The target was HPr from Gammaproteobacteria, a small phosphocarrier protein. The site lay mainly on two helical stretches and their neighbouring loops, where hydrophobic side chains sat beside polar and acidic ones.

Target sequence: MTSQLKTNLSNTSLLKTPLLKTSVSCEVVNIKGLHARAAARIVTTANQFDSTVTVTHKENIAPANSLIKLLTLNAPKGSVLVFDSEGDDCMQVSEALKILVTSGFDE

The binder was a nanobody that began as: QVQLQESGGGLVQAGGSLRLSCAASGRTLSNYVVGWYRQAPGKEREFVATILVFGIALYADSVKGRFTISRDNAKNTVYLQMNSLKPEDTAVYYCAARSGGRGGNPVDQGGMDYWGQGTQVTVSS

A model of the two together, with the target as the first chain:
């Protein structure tokens, strides 16, 4: 399914719009899990972008810009975190957070 | 005030390598998002790579696997290692920075606060 939609476009045809939200899942790989320093790195990373990010672990949800709420997620090694991002840079912030988590929160 | 100075550009044969440097004065770059952008003649300036606070790097698809961005906080310098260069990499390369405490889309150069003068990279076939 690769038909090119005209995007800049003098036509009345459907324009390709950028994705405004995305969801990615990542597994926690560091021994200490989502502890205080790991949560601080999520906050710092998310704050470098314009998109709004929420983090889900099981039934618990936290905004990515709240250190205290992130700590309440109780996500040890092996936990799956879901990052839901909304905004113009949602693809970029999602990639950055995936890199952060899969690197073990740079530990 | 941050002042940025690029260096390391030049003429290189296709398949070759260059390393660009972006040296900063005025303030340390350690709390800055730093990016490289390039502009070929007759084209719009485009995103190449960015390095975030804590060292996470993001790349344009056209350069992934060939270019590596890195930072050396002790030298207050950001590098762009460019390997396997192609004629289509020919451009003026610009270094730019913004505070990491302020959000912004790294591919959107309009959010950058400080810019270098640019360095020419020419890749001959």
């Amino acid at each position: 399914m690769t038909s090119q939609l005209k995007t800049n476009l003098s036509n009345t045809s459907l324009l390709k719009t950028p994705l405004l939200k995305t969801s990615v899942s990542c597994e926690v790989v560091n021994i200490k899990g989502l502890h205080a320093r790991a949560a601080a790195r999520i906050v710092t990373t998310a704050n470098q972008f314009d998109s709004t990010v929420t983090v889900t672990h099981k039934e618990n949800i936290a905004p990515a810009n709240s250190l205290i709420k992130l700590l309440t997620l109780n996500a040890p090694k092996g936990s799956v975190l879901v990052f839901d991002s909304e905004g113009d840079d949602c693809m970029q912030v999602s990639e950055a957070l995936k890199i952060l988590v899969t690197s073990g929160f740079d530990e | 005030q941050v002042q940025l100075q690029e260096s390391g550009g030049g003429l290189v044969q296709a398949g070759g390598s260059l390393r660009l440097s972006c040296a900063a004065s005025g303030r340390t770059l350690s709390n800055y998002v730093v990016g490289w952008y390039r502009q070929a003649p007759g084209k719009e300036r485009e995103f190449v790579a960015t390095i975030l606070v804590f060292g996470i790097a993001l790349y344009a698809d056209s350069v992934k696997g060939r270019f590596t961005i890195s930072r050396d906080n002790a030298k207050n310098t950001v590098y762009l290692q460019m390997n396997s260069l192609k004629p289509e990499d020919t451009a003026v390369y610009y270094c730019a920075a913004r505070s990491g405490g302020r959000g912004g889309n790294p591919v959107d150069q309009g959010g950058m606060d400080y810019w270098g003068q640019g360095t020419q990279v020419t890749v001959s076939s």

Numbering is sequential along each chain, not by an antibody scheme. The binder's CDR2 loop lay against target residues R41, T44, Q48, F49, E95, A96, I99 and L100, while CDR3 reached Q48, F49, D89 and Q92. Each mutant was made from the best design so far, called the reference, and compared with it. Every structure and effect on binding described here came from computation, not experiment.

## Mutant 1: position 33

The first mutation was V to Q at position 33 in CDR1, where the valine rested against target Q48. In the model, it rendered the binder far less sticky toward the target. No reliable bound arrangement emerged, so one can only infer that the longer, polar glutamine fitted poorly in a space suited to valine.

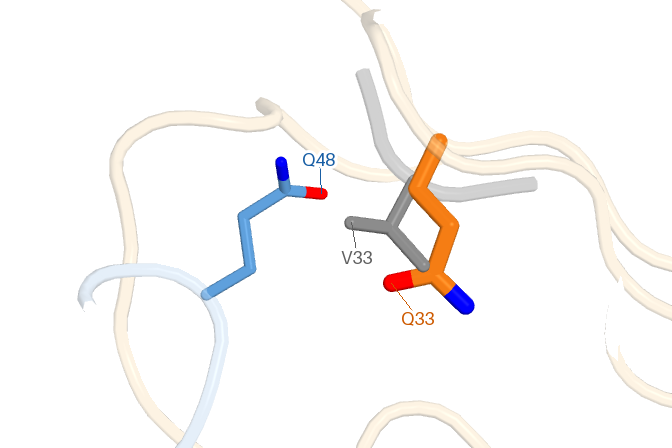
V to Q at binder position 33, with the old side chain in gray, the new one in orange and target Q48 in blue. Dashes in these pictures mark polar contacts in a single prediction; the text counts only contacts that most of the models share.

## Mutant 2: positions 102 and 104

CDR3 received R to S at position 102 and G to L at position 104. The arginine had grazed target N47 and Q48, and the glycine had shared a backbone-to-backbone hydrogen bond with Q48. Given these mutations, the binder was expected to bind far worse.

Binder L104 lost that bond and S102 only brushed target N47, although binder G103 gained a backbone bond to N47. The loop may have shifted unfavourably, but neither mutation could be blamed alone.

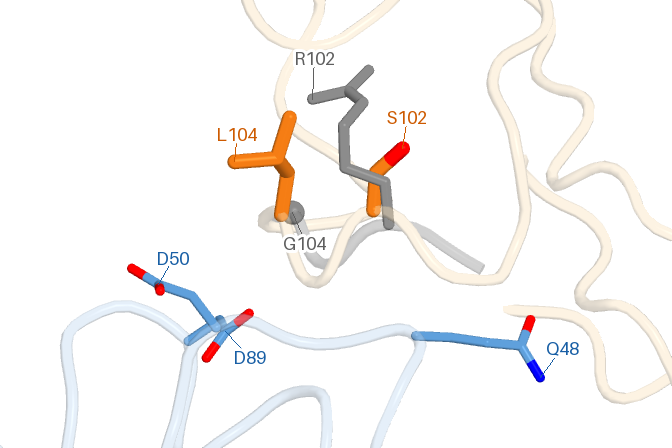
R to S at position 102 and G to L at position 104, with target Q48, D50 and D89.

## Mutant 3: positions 54 and 58

Two changes were made in CDR2: F to Y at position 54, which lay against target R41 and T44, and L to G at position 58, which touched target F49 and E95. The predicted outcome was a steep decline in binding, with no dependable placement on the target. Losing leucine's hydrophobic bulk was a plausible cause, though the tyrosine hydroxyl may also have contributed.

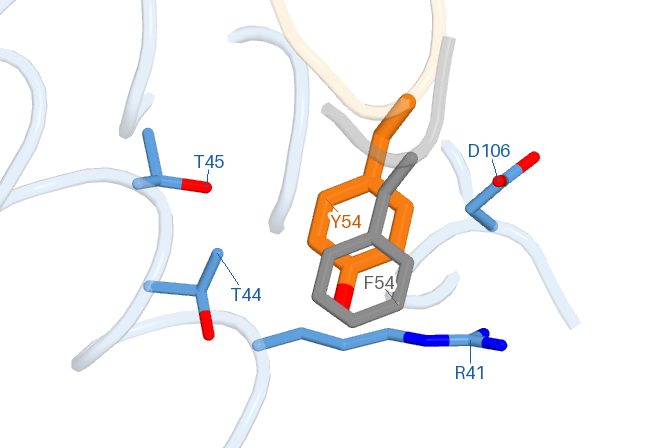
F to Y at position 54, with target R41, T44, T45 and D106.

## Mutant 4: position 103

This mutant carried G to R at position 103, where the CDR3 glycine had only skimmed target residues N47 to D50. It was predicted to bind about the same, and the reference stayed.

The arginine lay against target N47 and F49 and hydrogen-bonded to N47 and the backbone of F49, D50 and S51. These contacts did not explain the flat result; perhaps the cost of ordering and dehydrating a long, charged side chain offset them.

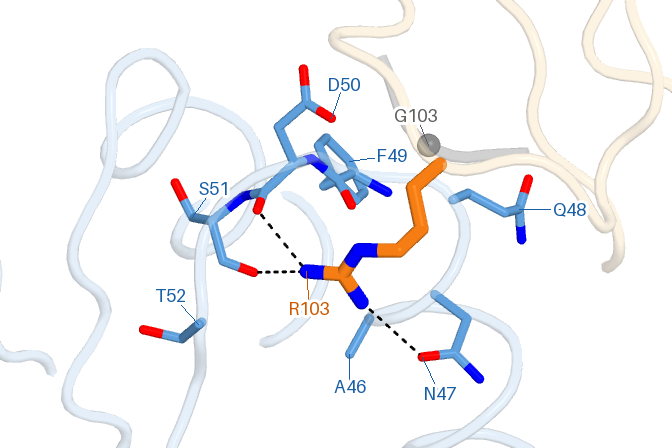
G to R at position 103, with target residues A46 to T52.

## Mutant 5: position 104

Here G to L at position 104 was tried alone, replacing the glycine whose backbone bonded to target Q48. Per the model, it probably impaired recognition of the target. The backbone bond survived, so the contacts offered no explanation. Glycine allows backbone angles that strain other residues, and this version of CDR3 may have relied on that freedom.

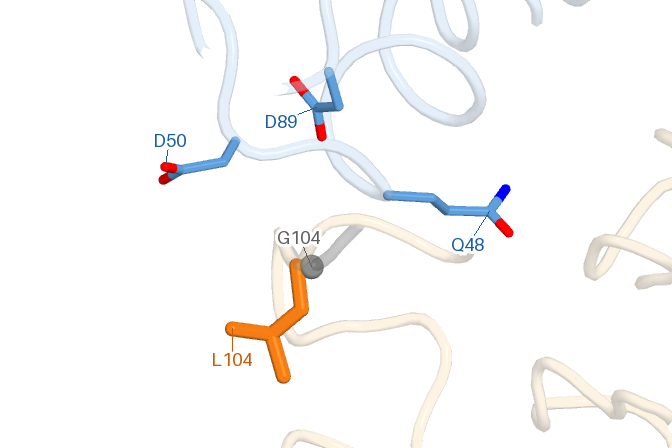
G to L at position 104, with target Q48, D50 and D89.

## Mutant 6: positions 56 and 104

I to V at position 56 was paired with G to F at position 104. The CDR2 isoleucine had nestled against target A96, I99 and L100, while the glycine bonded to target Q48. The pair rendered the modelled binder less sticky toward the target.

Both positions kept their partners. Valine, one carbon smaller, may have covered the hydrophobic patch less fully, or phenylalanine may have constrained CDR3.

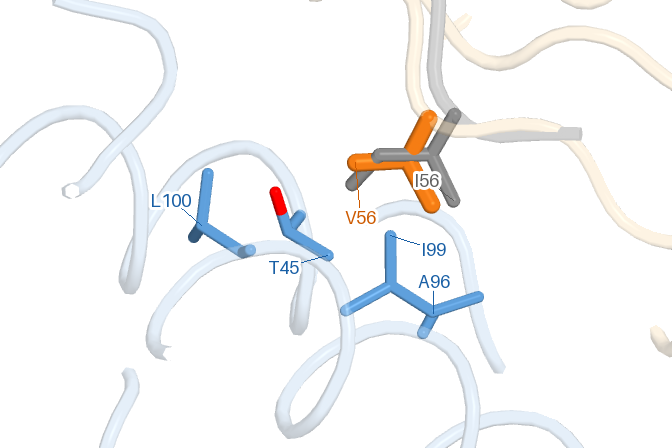
I to V at position 56, with target T45, A96, I99 and L100.

## Mutant 7: positions 56 and 105

The mutations were I to N at position 56, on the target's A96, I99 and L100 patch, and N to R at position 105, a CDR3 residue lying against target D89. With both, the binder was predicted to bind far worse, and its pose became uncertain. Burying an amide among hydrophobic groups is usually costly, which may account for part of the drop, but the arginine's share was unknown.

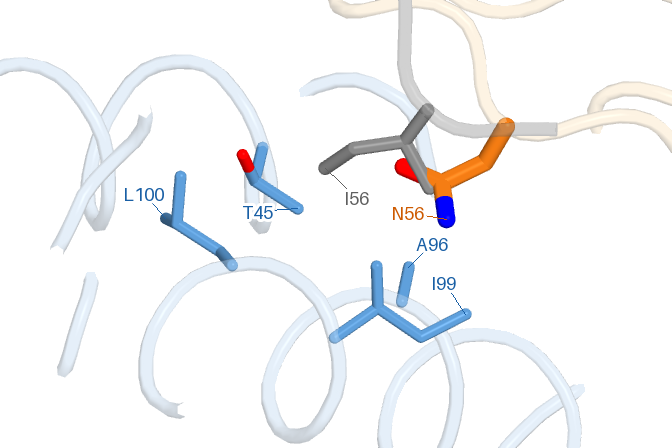
I to N at position 56, with target T45, A96, I99 and L100.

## Mutant 8: positions 102 and 105

CDR3 was changed by R to N at position 102 and N to K at position 105. The old arginine had lightly touched target N47 and Q48, and the old asparagine had rested on target D89. The computed outcome was a large decline, without a trustworthy complex to inspect. Lysine might seem a natural partner for aspartate, but fit or loop shape may have mattered more.

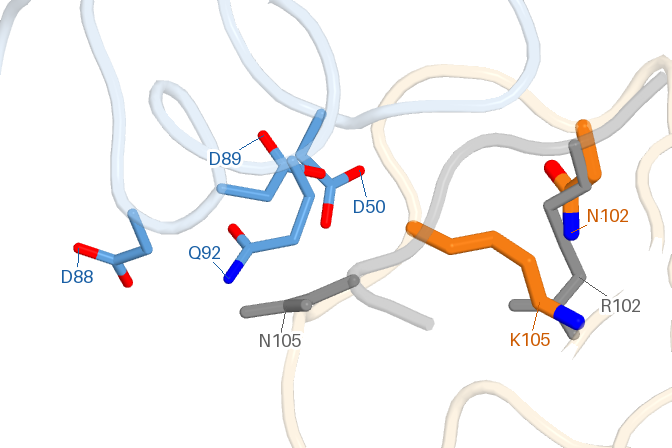
R to N at position 102 and N to K at position 105, laid onto the earlier design's pose, with target D50, D88, D89 and Q92.

## Mutant 9: positions 103 and 104

This mutant combined G to Q at position 103 with G to W at position 104. The first glycine had skimmed target N47 to D50, and the second had bonded to the Q48 backbone. It was predicted to bind far worse and could not be placed reliably. Replacing adjacent glycines, one with the bulkiest amino acid, may have stiffened or crowded the loop.

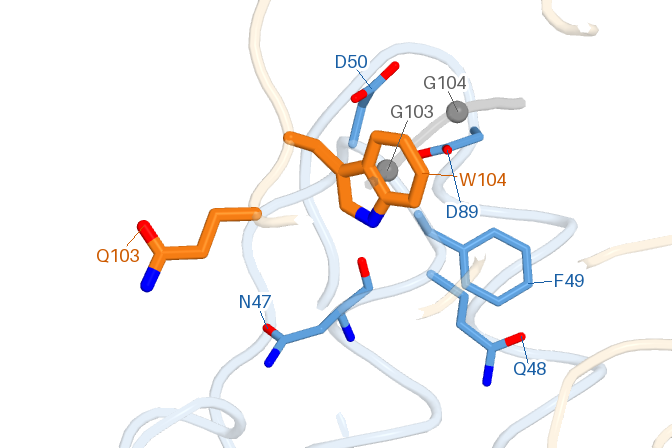
G to Q at position 103 and G to W at position 104, laid onto the earlier design's pose, with target N47 to D50 and D89.

## Mutant 10: positions 56 and 106

Next came I to Y at position 56 and P to D at position 106. The isoleucine had covered target A96, I99 and L100, and the CDR3 proline had sat against target F49 and Q92. Per the model, the pair probably impaired recognition severely, leaving no clear binding mode. Tyrosine may have been too large, while aspartate would have replaced a rigid, nonpolar ring with a charge.

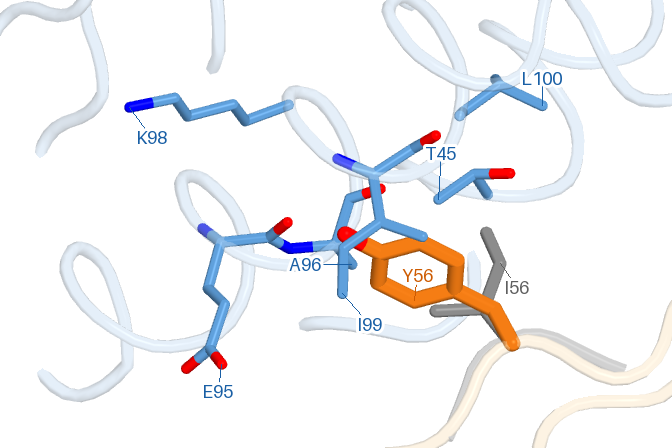
I to Y at position 56, laid onto the earlier design's pose, with target residues including A96, I99 and L100.

## Mutant 11: positions 52 and 58

CDR2 received L to P at position 52 and L to F at position 58. Both leucines had touched target F49, and the latter also touched E95. The mutations rendered the binder far less sticky in the prediction, and no convincing complex formed. Proline, which lacks a backbone NH, could have distorted CDR2, or the new aromatic ring could have crowded target F49.

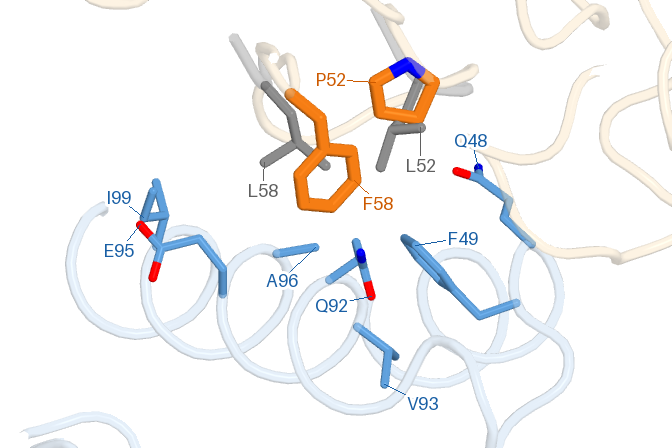
L to P at position 52 and L to F at position 58, with target residues including Q48, F49 and E95.

## Mutant 12: positions 52 and 53

L to V at position 52 came with V to T at position 53. The leucine had leaned on target F49, and the old valine had touched target Q48 and bonded to it through its own backbone. Given these mutations, the binder was expected to bind about as before, so the reference was kept.

Binder V52 left F49 and merely grazed Q48. Binder T53 kept the Q48 contacts and added target T44 and T45. Binder F54 also reached target D106, and the backbone of binder G104 bonded to target D50. Gains and losses plausibly cancelled.

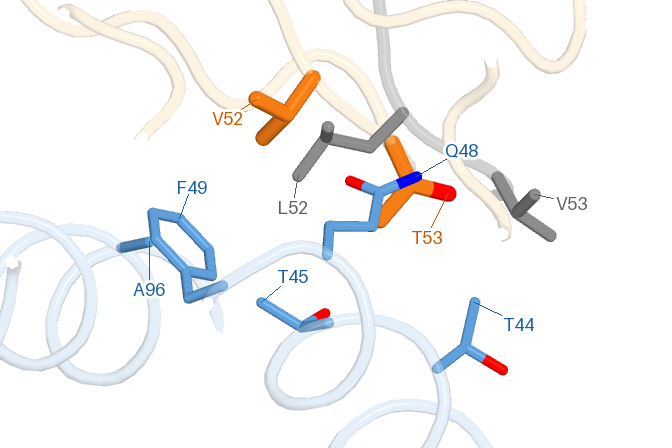
L to V at position 52 and V to T at position 53, with target T44, T45, Q48, F49 and A96.

## Mutant 13: position 105

A single change was made: N to D at position 105, where asparagine had lain against target D89. The predicted outcome was a sharp decline, with no well-defined pose. The two side chains are nearly the same shape, so repulsion from target D89 was a reasonable inference. Charge may not have been everything, since the double mutants with arginine or lysine here also fared badly.

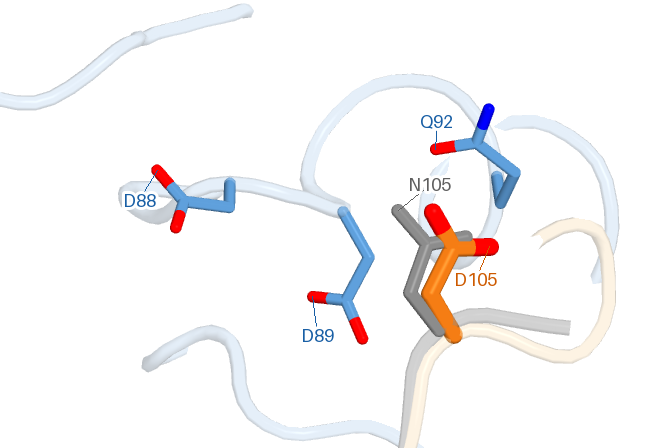
N to D at position 105, with target D88, D89 and Q92.

## Mutant 14: positions 103 and 108

G to R at position 103 returned, now with D to R at position 108, also in CDR3. The glycine had skimmed target N47 to D50, and the aspartate had no lasting target contact. This mutant was predicted to bind better and became the reference, carrying both mutations forward.

Binder R103 lay against target N47 and hydrogen-bonded to it and to the backbone of F49 and S51. Binder R108 found no steady partner, yet comparison with mutant 4 pointed to it as the difference. Swapping a negative charge for a positive one may have suited the site's acidic residues from a distance.

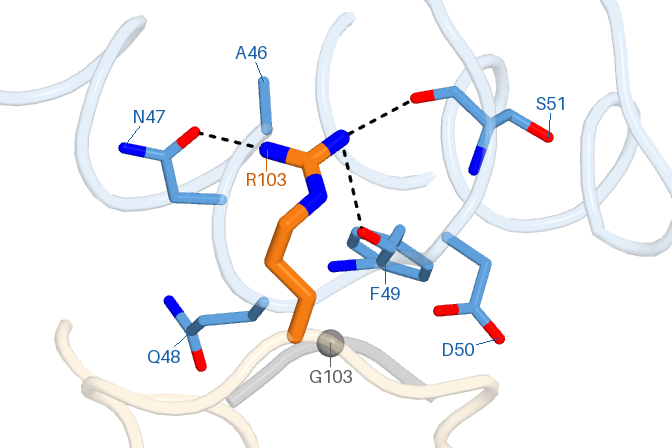
G to R at position 103, with target residues A46 to S51.

## Mutant 15: positions 104 and 109

The new reference received G to L at position 104 and Q to A at position 109. The glycine had bonded to the target's Q48 backbone, while the CDR3 glutamine had no persistent contact. Per the model, the pair probably enhanced recognition, and both mutations entered the reference.

The contacts did not explain why. Binder L104 lost the bond and only brushed target Q48, F49, D50 and D89, binder A109 gained no steady partner, and binder R103 lost its bond to target F49. Since leucine alone had hurt in mutant 5, either the alanine outweighed it or the altered loop accommodated it better.

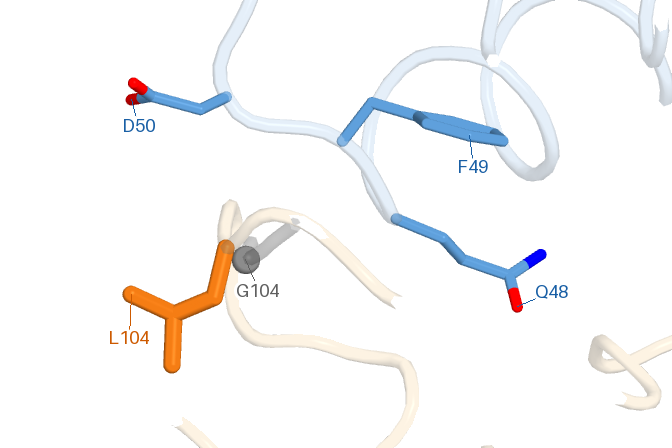
G to L at position 104, with target Q48, F49 and D50.

## Mutant 16: positions 98 and 100

In CDR3, R to K at position 98 was joined by G to D at position 100. The arginine had hydrogen-bonded to the backbone of target Q48, and the glycine had grazed N47 and Q48. As modelled, the pair rendered the binder less sticky and was not kept.

Binder K98 made only glancing contact with Q48, though the backbone of binder D100 bonded to it and binder F54 reached target D106. Binder V53 lost its hold on Q48, and binder R103 lost a bond to the target's D50 backbone. The disturbed network around Q48 probably outweighed the gains.

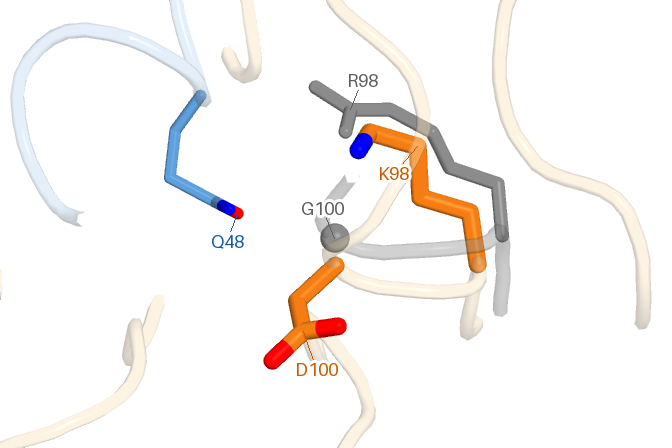
R to K at position 98 and G to D at position 100, with target Q48.

## Mutant 17: position 54

The mutation was F to L at position 54, where the CDR2 ring had rested on target R41 and T44. Given leucine, the binder was expected to bind better, and this mutant became the reference.

Leucine kept both partners, while binder R103 lost its bond to the target's D50 backbone. No added contact explained the gain, but a smaller, more adaptable hydrophobic side chain may have fitted the helix more comfortably.

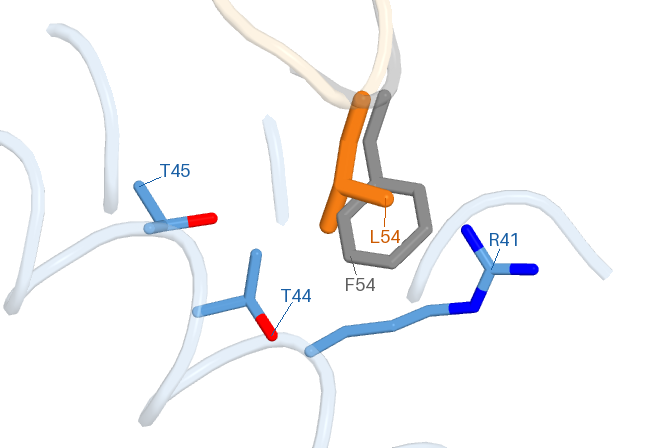
F to L at position 54, with target R41, T44 and T45.

## Mutant 18: positions 102 and 106

The changes were R to H at position 102, which had brushed target N47 and Q48, and P to A at position 106, which had rested on target F49. The computed outcome was a large decline, with no credible pose, and the reference stood. Losing proline may have loosened CDR3, though every mutant that replaced binder R102 also fell sharply.

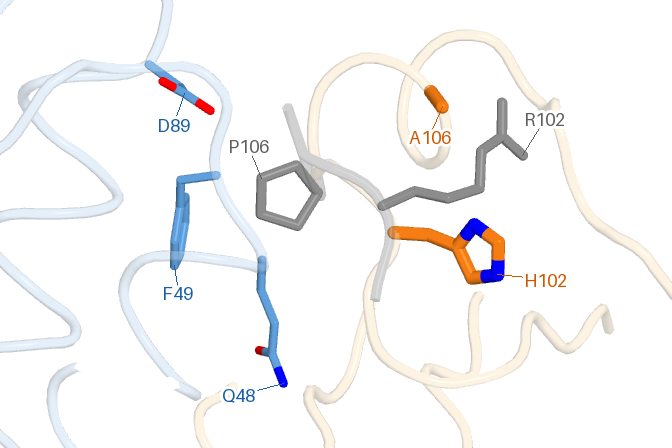
R to H at position 102 and P to A at position 106, with target Q48, F49 and D89.

## The resulting design and its lessons

The best design overall was mutant 17, predicted to bind far better than the start, with a confidently modelled interface. It carried F to L at position 54, G to R at 103, G to L at 104, D to R at 108 and Q to A at 109.

Final sequence: QVQLQESGGGLVQAGGSLRLSCAASGRTLSNYVVGWYRQAPGKEREFVATILVLGIALYADSVKGRFTISRDNAKNTVYLQMNSLKPEDTAVYYCAARSGGRRLNPVRAGGMDYWGQGTQVTVSS

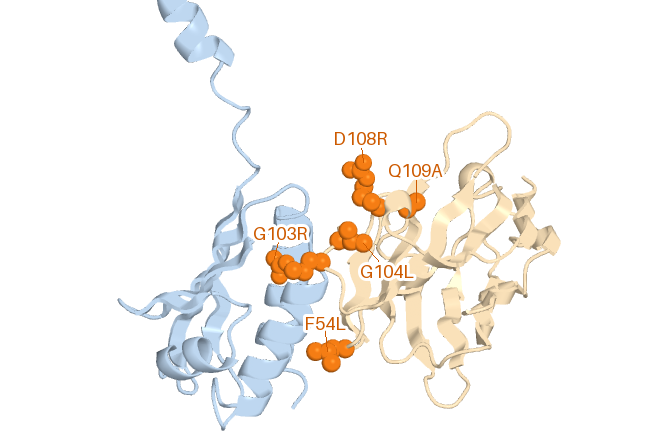
The whole final complex, with the target in pale blue, the binder in pale orange and side chains that differ from the start as orange spheres.

The predictions favored medium-sized aliphatic side chains in the binder's CDR2: L52 and L58 on target F49, L54 on target R41 and T44, and I56 on target A96, I99 and L100. Target Q48 was held by binder V33, L52 and V53, with hydrogen bonds from the V53 backbone and R98. Framework K64 formed a salt bridge with target E95, though it was never varied.

In CDR3, they favored neutral N105 beside target D89, P106 on target F49, and R103 bonding to target N47 and S51 when accompanied by R108. Binder V107, also unvaried, rested on target Q92. Leucine at 104 was favored only alongside A109 and both new arginines.

They disfavored glutamine at binder position 33, aspartate at 105 and bulky residues at 104 in the original loop. Replacing binder I56, L58, R98, R102 or P106 also looked risky, although that evidence came only from paired mutations.